Scientist: The binder covers a surface of a Clavibacter HIRAN domain-containing protein made up of a greasy N-terminal helix and a patch of strands, loops and short helices dotted with positive charges.

The target is: MGLWAWLTKPRTTKLMADAPAPRVVVKTVGVPREATARRRADLHVNKLHIVDLRSLEARRFRIVGSTYVCSERDRKVYGGTQYLLVREPDNRVDGNAVAVYGKGRHLGYTSTTKAAGLAPLLDRLGADAYLVNGAAATDASIKLWADLPTLPGLRAHVAATS

The starting minibinder, with three helices, is: SVDPKELTDKKMEQLWGLIYMGQVAARDMIAAGEGDEKELERILKYLKKLMIVITEGLEPEEDPETVGKKFNAVLAEFDSQ

Structure prediction before any mutation:
Amino acid sequence: MGLWAWLTKPRTTKLMADAPAPRVVVKTVGVPREATARRRADLHVNKLHIVDLRSLEARRFRIVGSTYVCSERDRKVYGGTQYLLVREPDNRVDGNAVAVYGKGRHLGYTSTTKAAGLAPLLDRLGADAYLVNGAAATDASIKLWADLPTLPGLRAHVAATS
Amino acid sequence: SVDPKELTDKKMEQLWGLIYMGQVAARDMIAAGEGDEKELERILKYLKKLMIVITEGLEPEEDPETVGKKFNAVLAEFDSQ
């Protein structure tokens, strides 16, 4: 069977339902919970160690995988100027996966290339989530962006906190 | 195969999700002992190549026609073996 035929063949709903879920989810503090459809999507901010990376030198990168995890409406409602990066070490596809949350909703991932660089450094910091800046969707574009720290800057930050 | 001249940003986002689901499916089959493990590992190798190619079209937004041609070349390489 050719690769395209294998990739495009119908699959069971059970396999799609078992797609990886984040291990840690951010919950908005002081606001009644309404956004998440599932219990596992909630994070208790009081119980999370959040490291603020917004002061580090950063470059803006597109959040990918959004169509897999959320709707276009979700991009507009939950996209903003700040995001939480959440490591997914148990992700079956990529153990380096870095999920992106806006206002408590899972909005996508950093790209595989960026995740490969970020994941080891974030794991050395050992926080539950990492706060970064970014950009929301506009009326003209559903694209979302996260401001990811540069690898040299993040490496220096990790070294300074050891 | 894909049509390189019709590869829009929305289509590339859809392909990203399709490839991701394919990777999940192949890993789940290996874990369950279903199918030919050596062939499934080869499929995973090439799905990773496809993911790299499609991500180039999403960021840094490489020319869509080039992305489509690279995508089809990866498919053809797999099928030639």

Colleague: All structures and outcomes here are computed, with no measurements behind them.

Scientist: Binder E13 forms salt bridges with target R62 and R75, and binder F71 rests on target W4. Could E to K at position 13, with F to W at position 71, boost binding?

Colleague: No, predicted binding drops sharply, and no reliable pose emerges. Lysine probably repels the arginines, though the bulkier tryptophan may contribute.

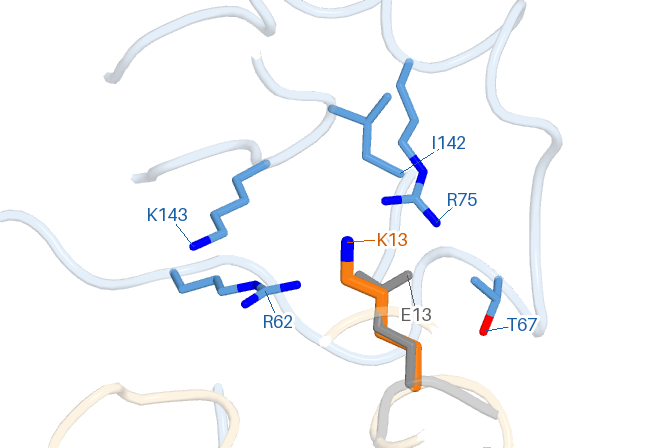
E to K at position 13, overlaid on the parent pose near target R62 and R75, with the old side chain gray, the new one orange and target residues blue. The close-ups each come from a single predicted structure, whose polar contacts are dashed; some don't hold up in repeat predictions, and the text doesn't count them.

Scientist: Binder L18 touches target L7. Could L to A at position 18, again with E to K at position 13, cost some grip?

Colleague: Yes, the modelled grip loosens greatly, with no trustworthy pose. The shared charge reversal is the natural suspect, though it is never tested alone and alanine also removes hydrophobic surface.

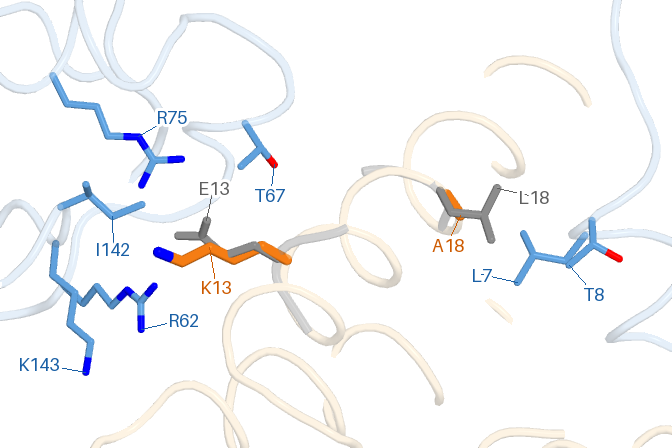
E to K at position 13 and L to A at position 18, overlaid on the parent pose near target L7, R62 and R75.

Scientist: Binder I43 touches target L3 and W6. Binder L58 lies against target R62 and V64, its backbone hydrogen-bonding to R62. If we make I to M at position 43 and L to N at position 58, do we lose affinity?

Colleague: Yes, predicted affinity falls. M43 keeps only W6, while N58 hydrogen-bonds to R62 but leaves V64. Lost hydrophobic contact may be responsible, at either position.

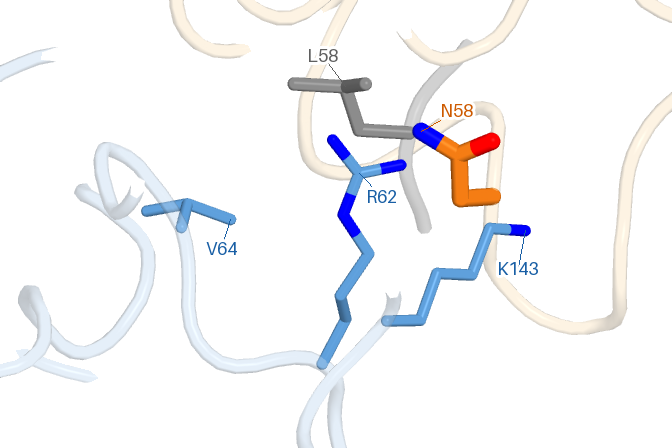
L to N at position 58, with target R62 and V64.

Scientist: Binder V24 meets target V93. Which binds more tightly, the variant with V to I at position 24 or the parent sequence?

Colleague: Neither; they are predicted to be about equivalent. Isoleucine meets the same valine, so its extra carbon apparently adds little.

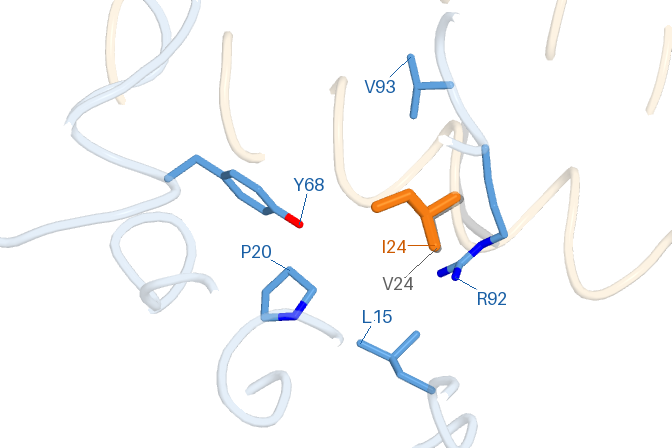
V to I at position 24, with target R92 and V93.

Scientist: Binder M21 sits against target M16 and Y68. Is M to E at position 21 favourable or unfavourable?

Colleague: Favourable in the prediction, and this variant becomes the parent sequence. E21 keeps Y68, while binder W16 gains target Y109 and binder T55 gains target V64 and S111. Glutamate may suit the tyrosine's polar edge and let the binder settle more closely.

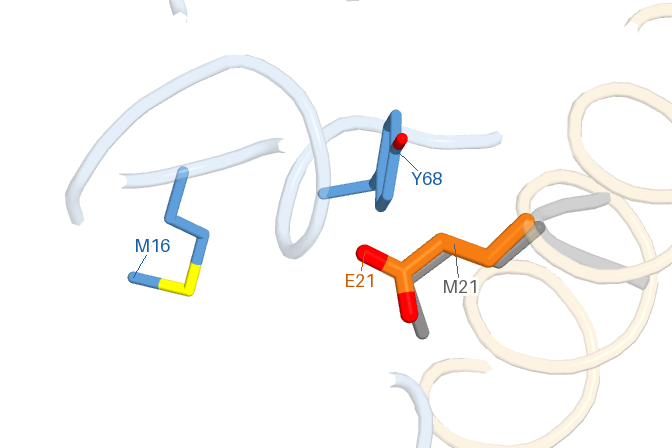
M to E at position 21, with target M16 and Y68.

Scientist: Binder L18 contacts target L7, and binder G22 grazes target W6 and R11. How do L to I at position 18 and G to A at position 22 affect the bound state?

Colleague: The modelled bound state is essentially unaltered, so the parent sequence stays. I18 keeps L7, and A22 only brushes W6, L7 and R11. Both changes seem conservative enough to fit.

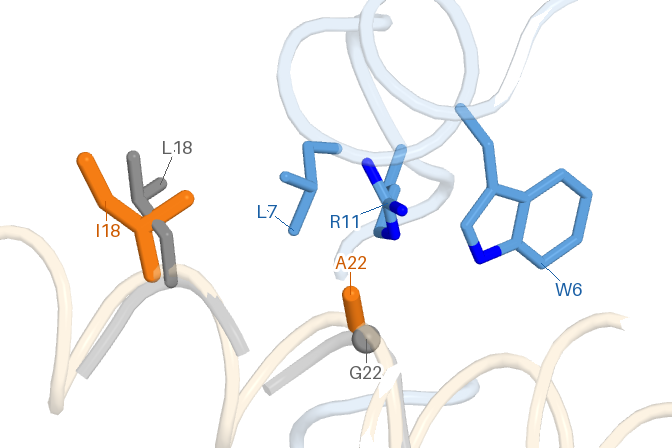
L to I at position 18 and G to A at position 22, with target W6, L7 and R11.

Scientist: Binder S1 hardly reaches target W4. Could S to T at position 1 boost binding?

Colleague: No, predicted binding stays about level. Threonine's contact is equally faint, as might be expected at a chain end.

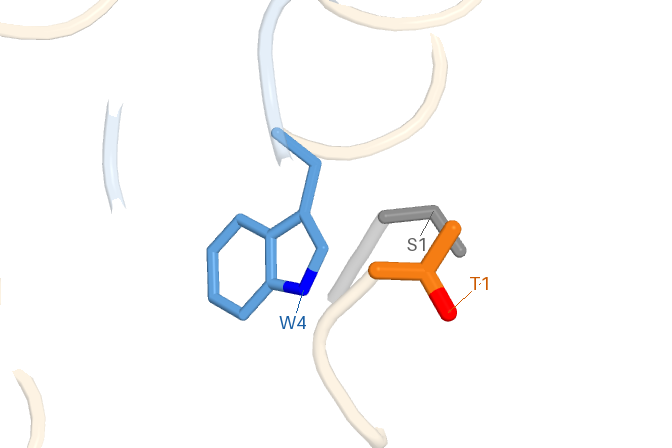
S to T at position 1, with target W4.

Scientist: Binder W16 spans target V64, G65, Y68 and Y109. Could W to E at position 16 cost some grip?

Colleague: Yes, the predicted grip loosens greatly. E16 keeps V64, forms a salt bridge with target R62 and hydrogen-bonds to the G65 backbone, but loses both tyrosines. Binder D9 also loses R62. The new polar contacts apparently cannot replace a broad aromatic ring.

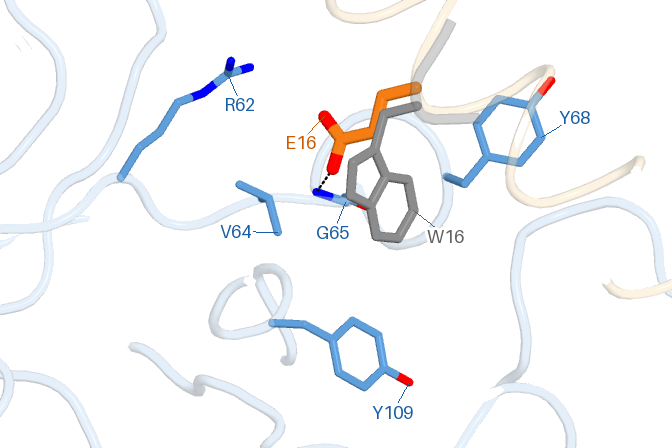
W to E at position 16, with target R62, V64, G65, Y68 and Y109.

Scientist: Binder S1 skims target W4, and binder Q23 touches target V93. With S to V at position 1 and Q to H at position 23, do we lose affinity?

Colleague: Yes, predicted affinity falls steeply. Both residues keep their partners, so local contacts do not explain it. Elsewhere, binder E13 loses its salt bridge to target R75, hinting at a shifted pose.

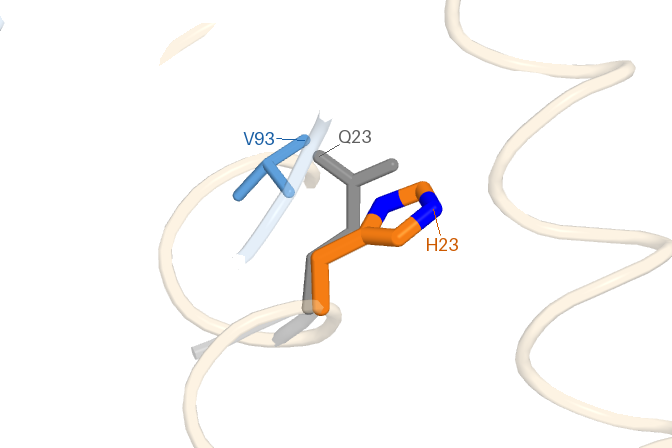
Q to H at position 23, with target V93.

Scientist: Binder D9 pairs with target R62, and binder W16 covers target V64, G65 and the two tyrosines. Which binds more tightly, the variant with D to W at position 9 and W to L at position 16, or the parent sequence?

Colleague: The parent sequence, by a wide predicted margin; the variant finds no dependable pose. It gives up both a charge partner and the large ring, and either loss could matter.

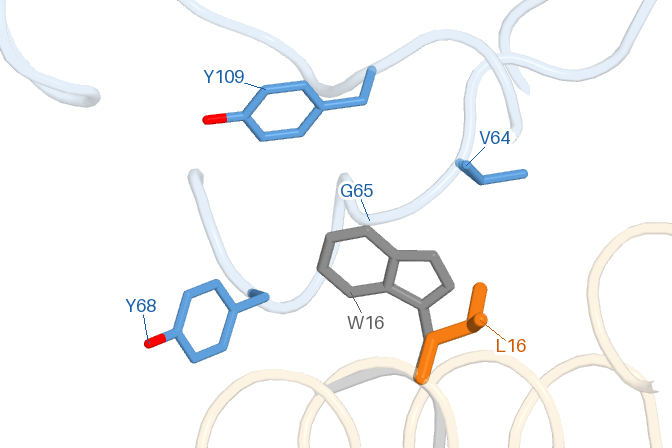
W to L at position 16, overlaid on the parent pose near target V64, G65, Y68 and Y109.

Scientist: Binder M29 and A31 have no consistent target contact. Are M to E at position 29 and A to E at position 31 favourable together?

Colleague: They are predicted to be favourable, and both carry forward. E31 forms a salt bridge with target R92, while E29 lightly touches target W6 and K9. Binder E61 also gains a salt bridge to target R62. Added negative charge plausibly complements this basic surface.

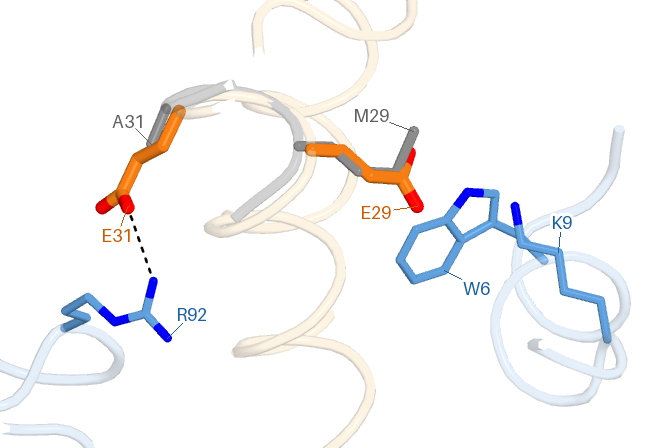
M to E at position 29 and A to E at position 31, with target W6, K9 and R92.

Scientist: Binder A25 lies against target R11, and binder E31 pairs with target R92. How do A to D at position 25 and E to A at position 31 affect the bound state?

Colleague: The modelled bound state is destabilised. D25 gains a salt bridge to R11, but A31 loses R92, and binder E61 loses its bridge to target R62. Placement of the acid may matter, although aspartate's poor fit in helices could also contribute.

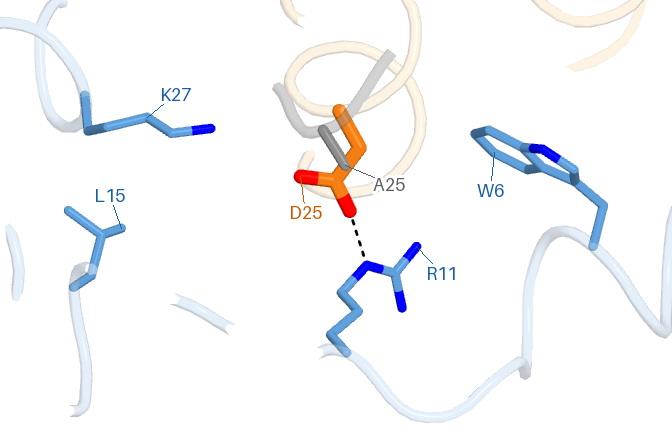
A to D at position 25, with target W6 and R11.

Scientist: Binder E21 touches target Y68, and binder D79 hydrogen-bonds to the backbone of target L3. Could E to L at position 21 and D to T at position 79 boost binding?

Colleague: No, predicted binding weakens. L21 still touches Y68, but T79 loses the hydrogen bond and only grazes target G2. That fits a preference for glutamate at 21, though the lost bond could equally be responsible.

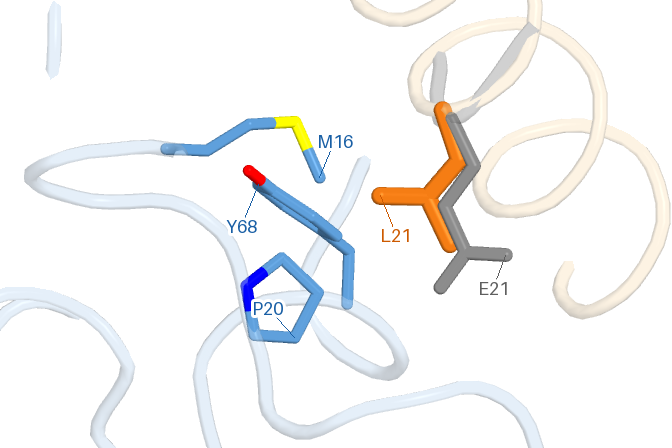
E to L at position 21, with target M16 and Y68.

Scientist: Binder V24 now just brushes target R92 and V93. Binder E59 touches target F61 and R62 and hydrogen-bonds to target S111. Could V to I at position 24 and E to D at position 59 cost some grip?

Colleague: No, the predicted grip stays much as before, and the parent sequence stands. I24 meets V93 more fully, and D59 trades the S111 bond for one to the R62 backbone. Gains and losses seem to cancel.

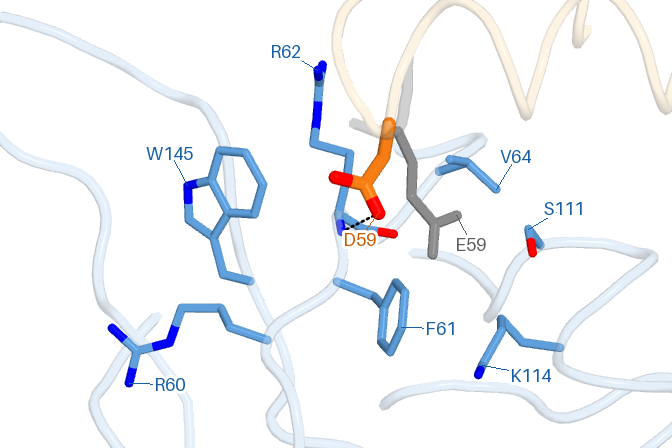
E to D at position 59, with target F61, R62 and S111.

Scientist: Binder T55 touches target V64 and S111, while binder P60 has no lasting contact. With T to D at position 55 and P to F at position 60, do we lose affinity?

Colleague: No, we gain predicted affinity, and this becomes the parent sequence. D55 keeps S111 and hydrogen-bonds to both the backbone and side chain of target T112. F60 merely skims target F61 and K114. The hydrogen bonds are a plausible cause, but replacing proline may also relax the binder's backbone.

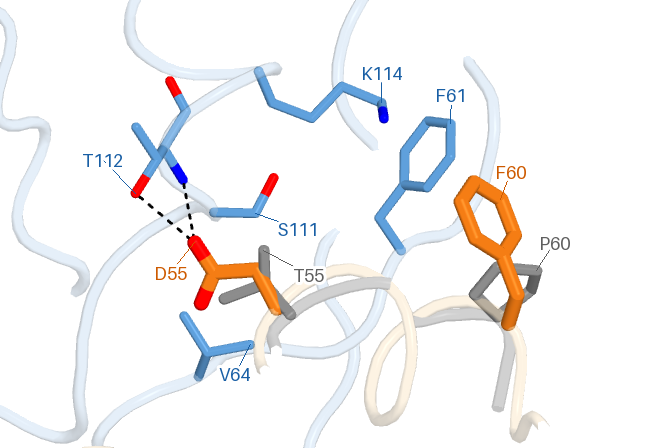
T to D at position 55 and P to F at position 60, with target F61, S111, T112 and K114.

Scientist: Binder Y20 rests against target Y68 and V93 and hydrogen-bonds to target N91, while binder E56 makes no regular contact. Which binds more tightly, the variant with Y to R at position 20 and E to G at position 56, or the parent sequence?

Colleague: Neither; the predictions look equivalent, so neither change is kept. R20 loses the hydrogen bond but keeps Y68 and V93, suggesting that a long side chain suffices. G56 remains out of contact.

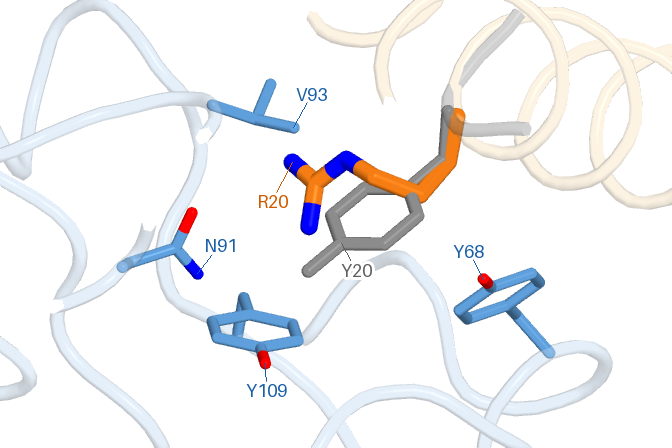
Y to R at position 20, with target Y68, N91 and V93.

Scientist: Which design is best overall?

Colleague: The one carrying E21, E29, E31, D55 and F60. It has a confidently modelled interface and is predicted to be far better than the start.

Its sequence is: SVDPKELTDKKMEQLWGLIYEGQVAARDEIEAGEGDEKELERILKYLKKLMIVIDEGLEFEEDPETVGKKFNAVLAEFDSQ

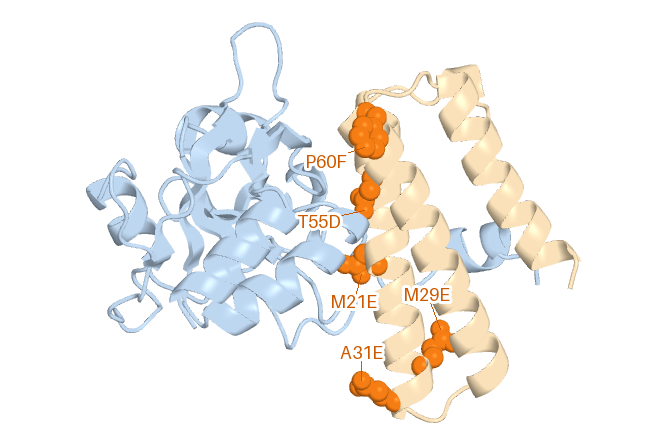
The final complex, with the target pale blue, the binder pale orange and side chains that differ from the start as orange spheres.

Scientist: What does this target want from a binder?

Colleague: The predictions favour a hydrophobic core with acids around it. Binder W16 supplies a large ring over target V64, G65, Y68 and Y109. Binder L15, L18, I43, L47, F71, L75 and F78 surround the target's N-terminal helix, while binder L58 covers target V64.

Binder D9 and E13 face target R62, with E13 also reaching R75, and binder D28 and E31 face target R92. In the final model, binder E21 hydrogen-bonds to target Y68, D55 to T112, and D79 to the L3 backbone. Binder positions 20, 24 and 59 tolerate some variation.

The predictions argue against lysine at 13, a smaller residue at 16, and trading hydrophobic contact for a salt bridge. Since most changes come in pairs, the clearest lessons are tryptophan at 16 and glutamate at 21.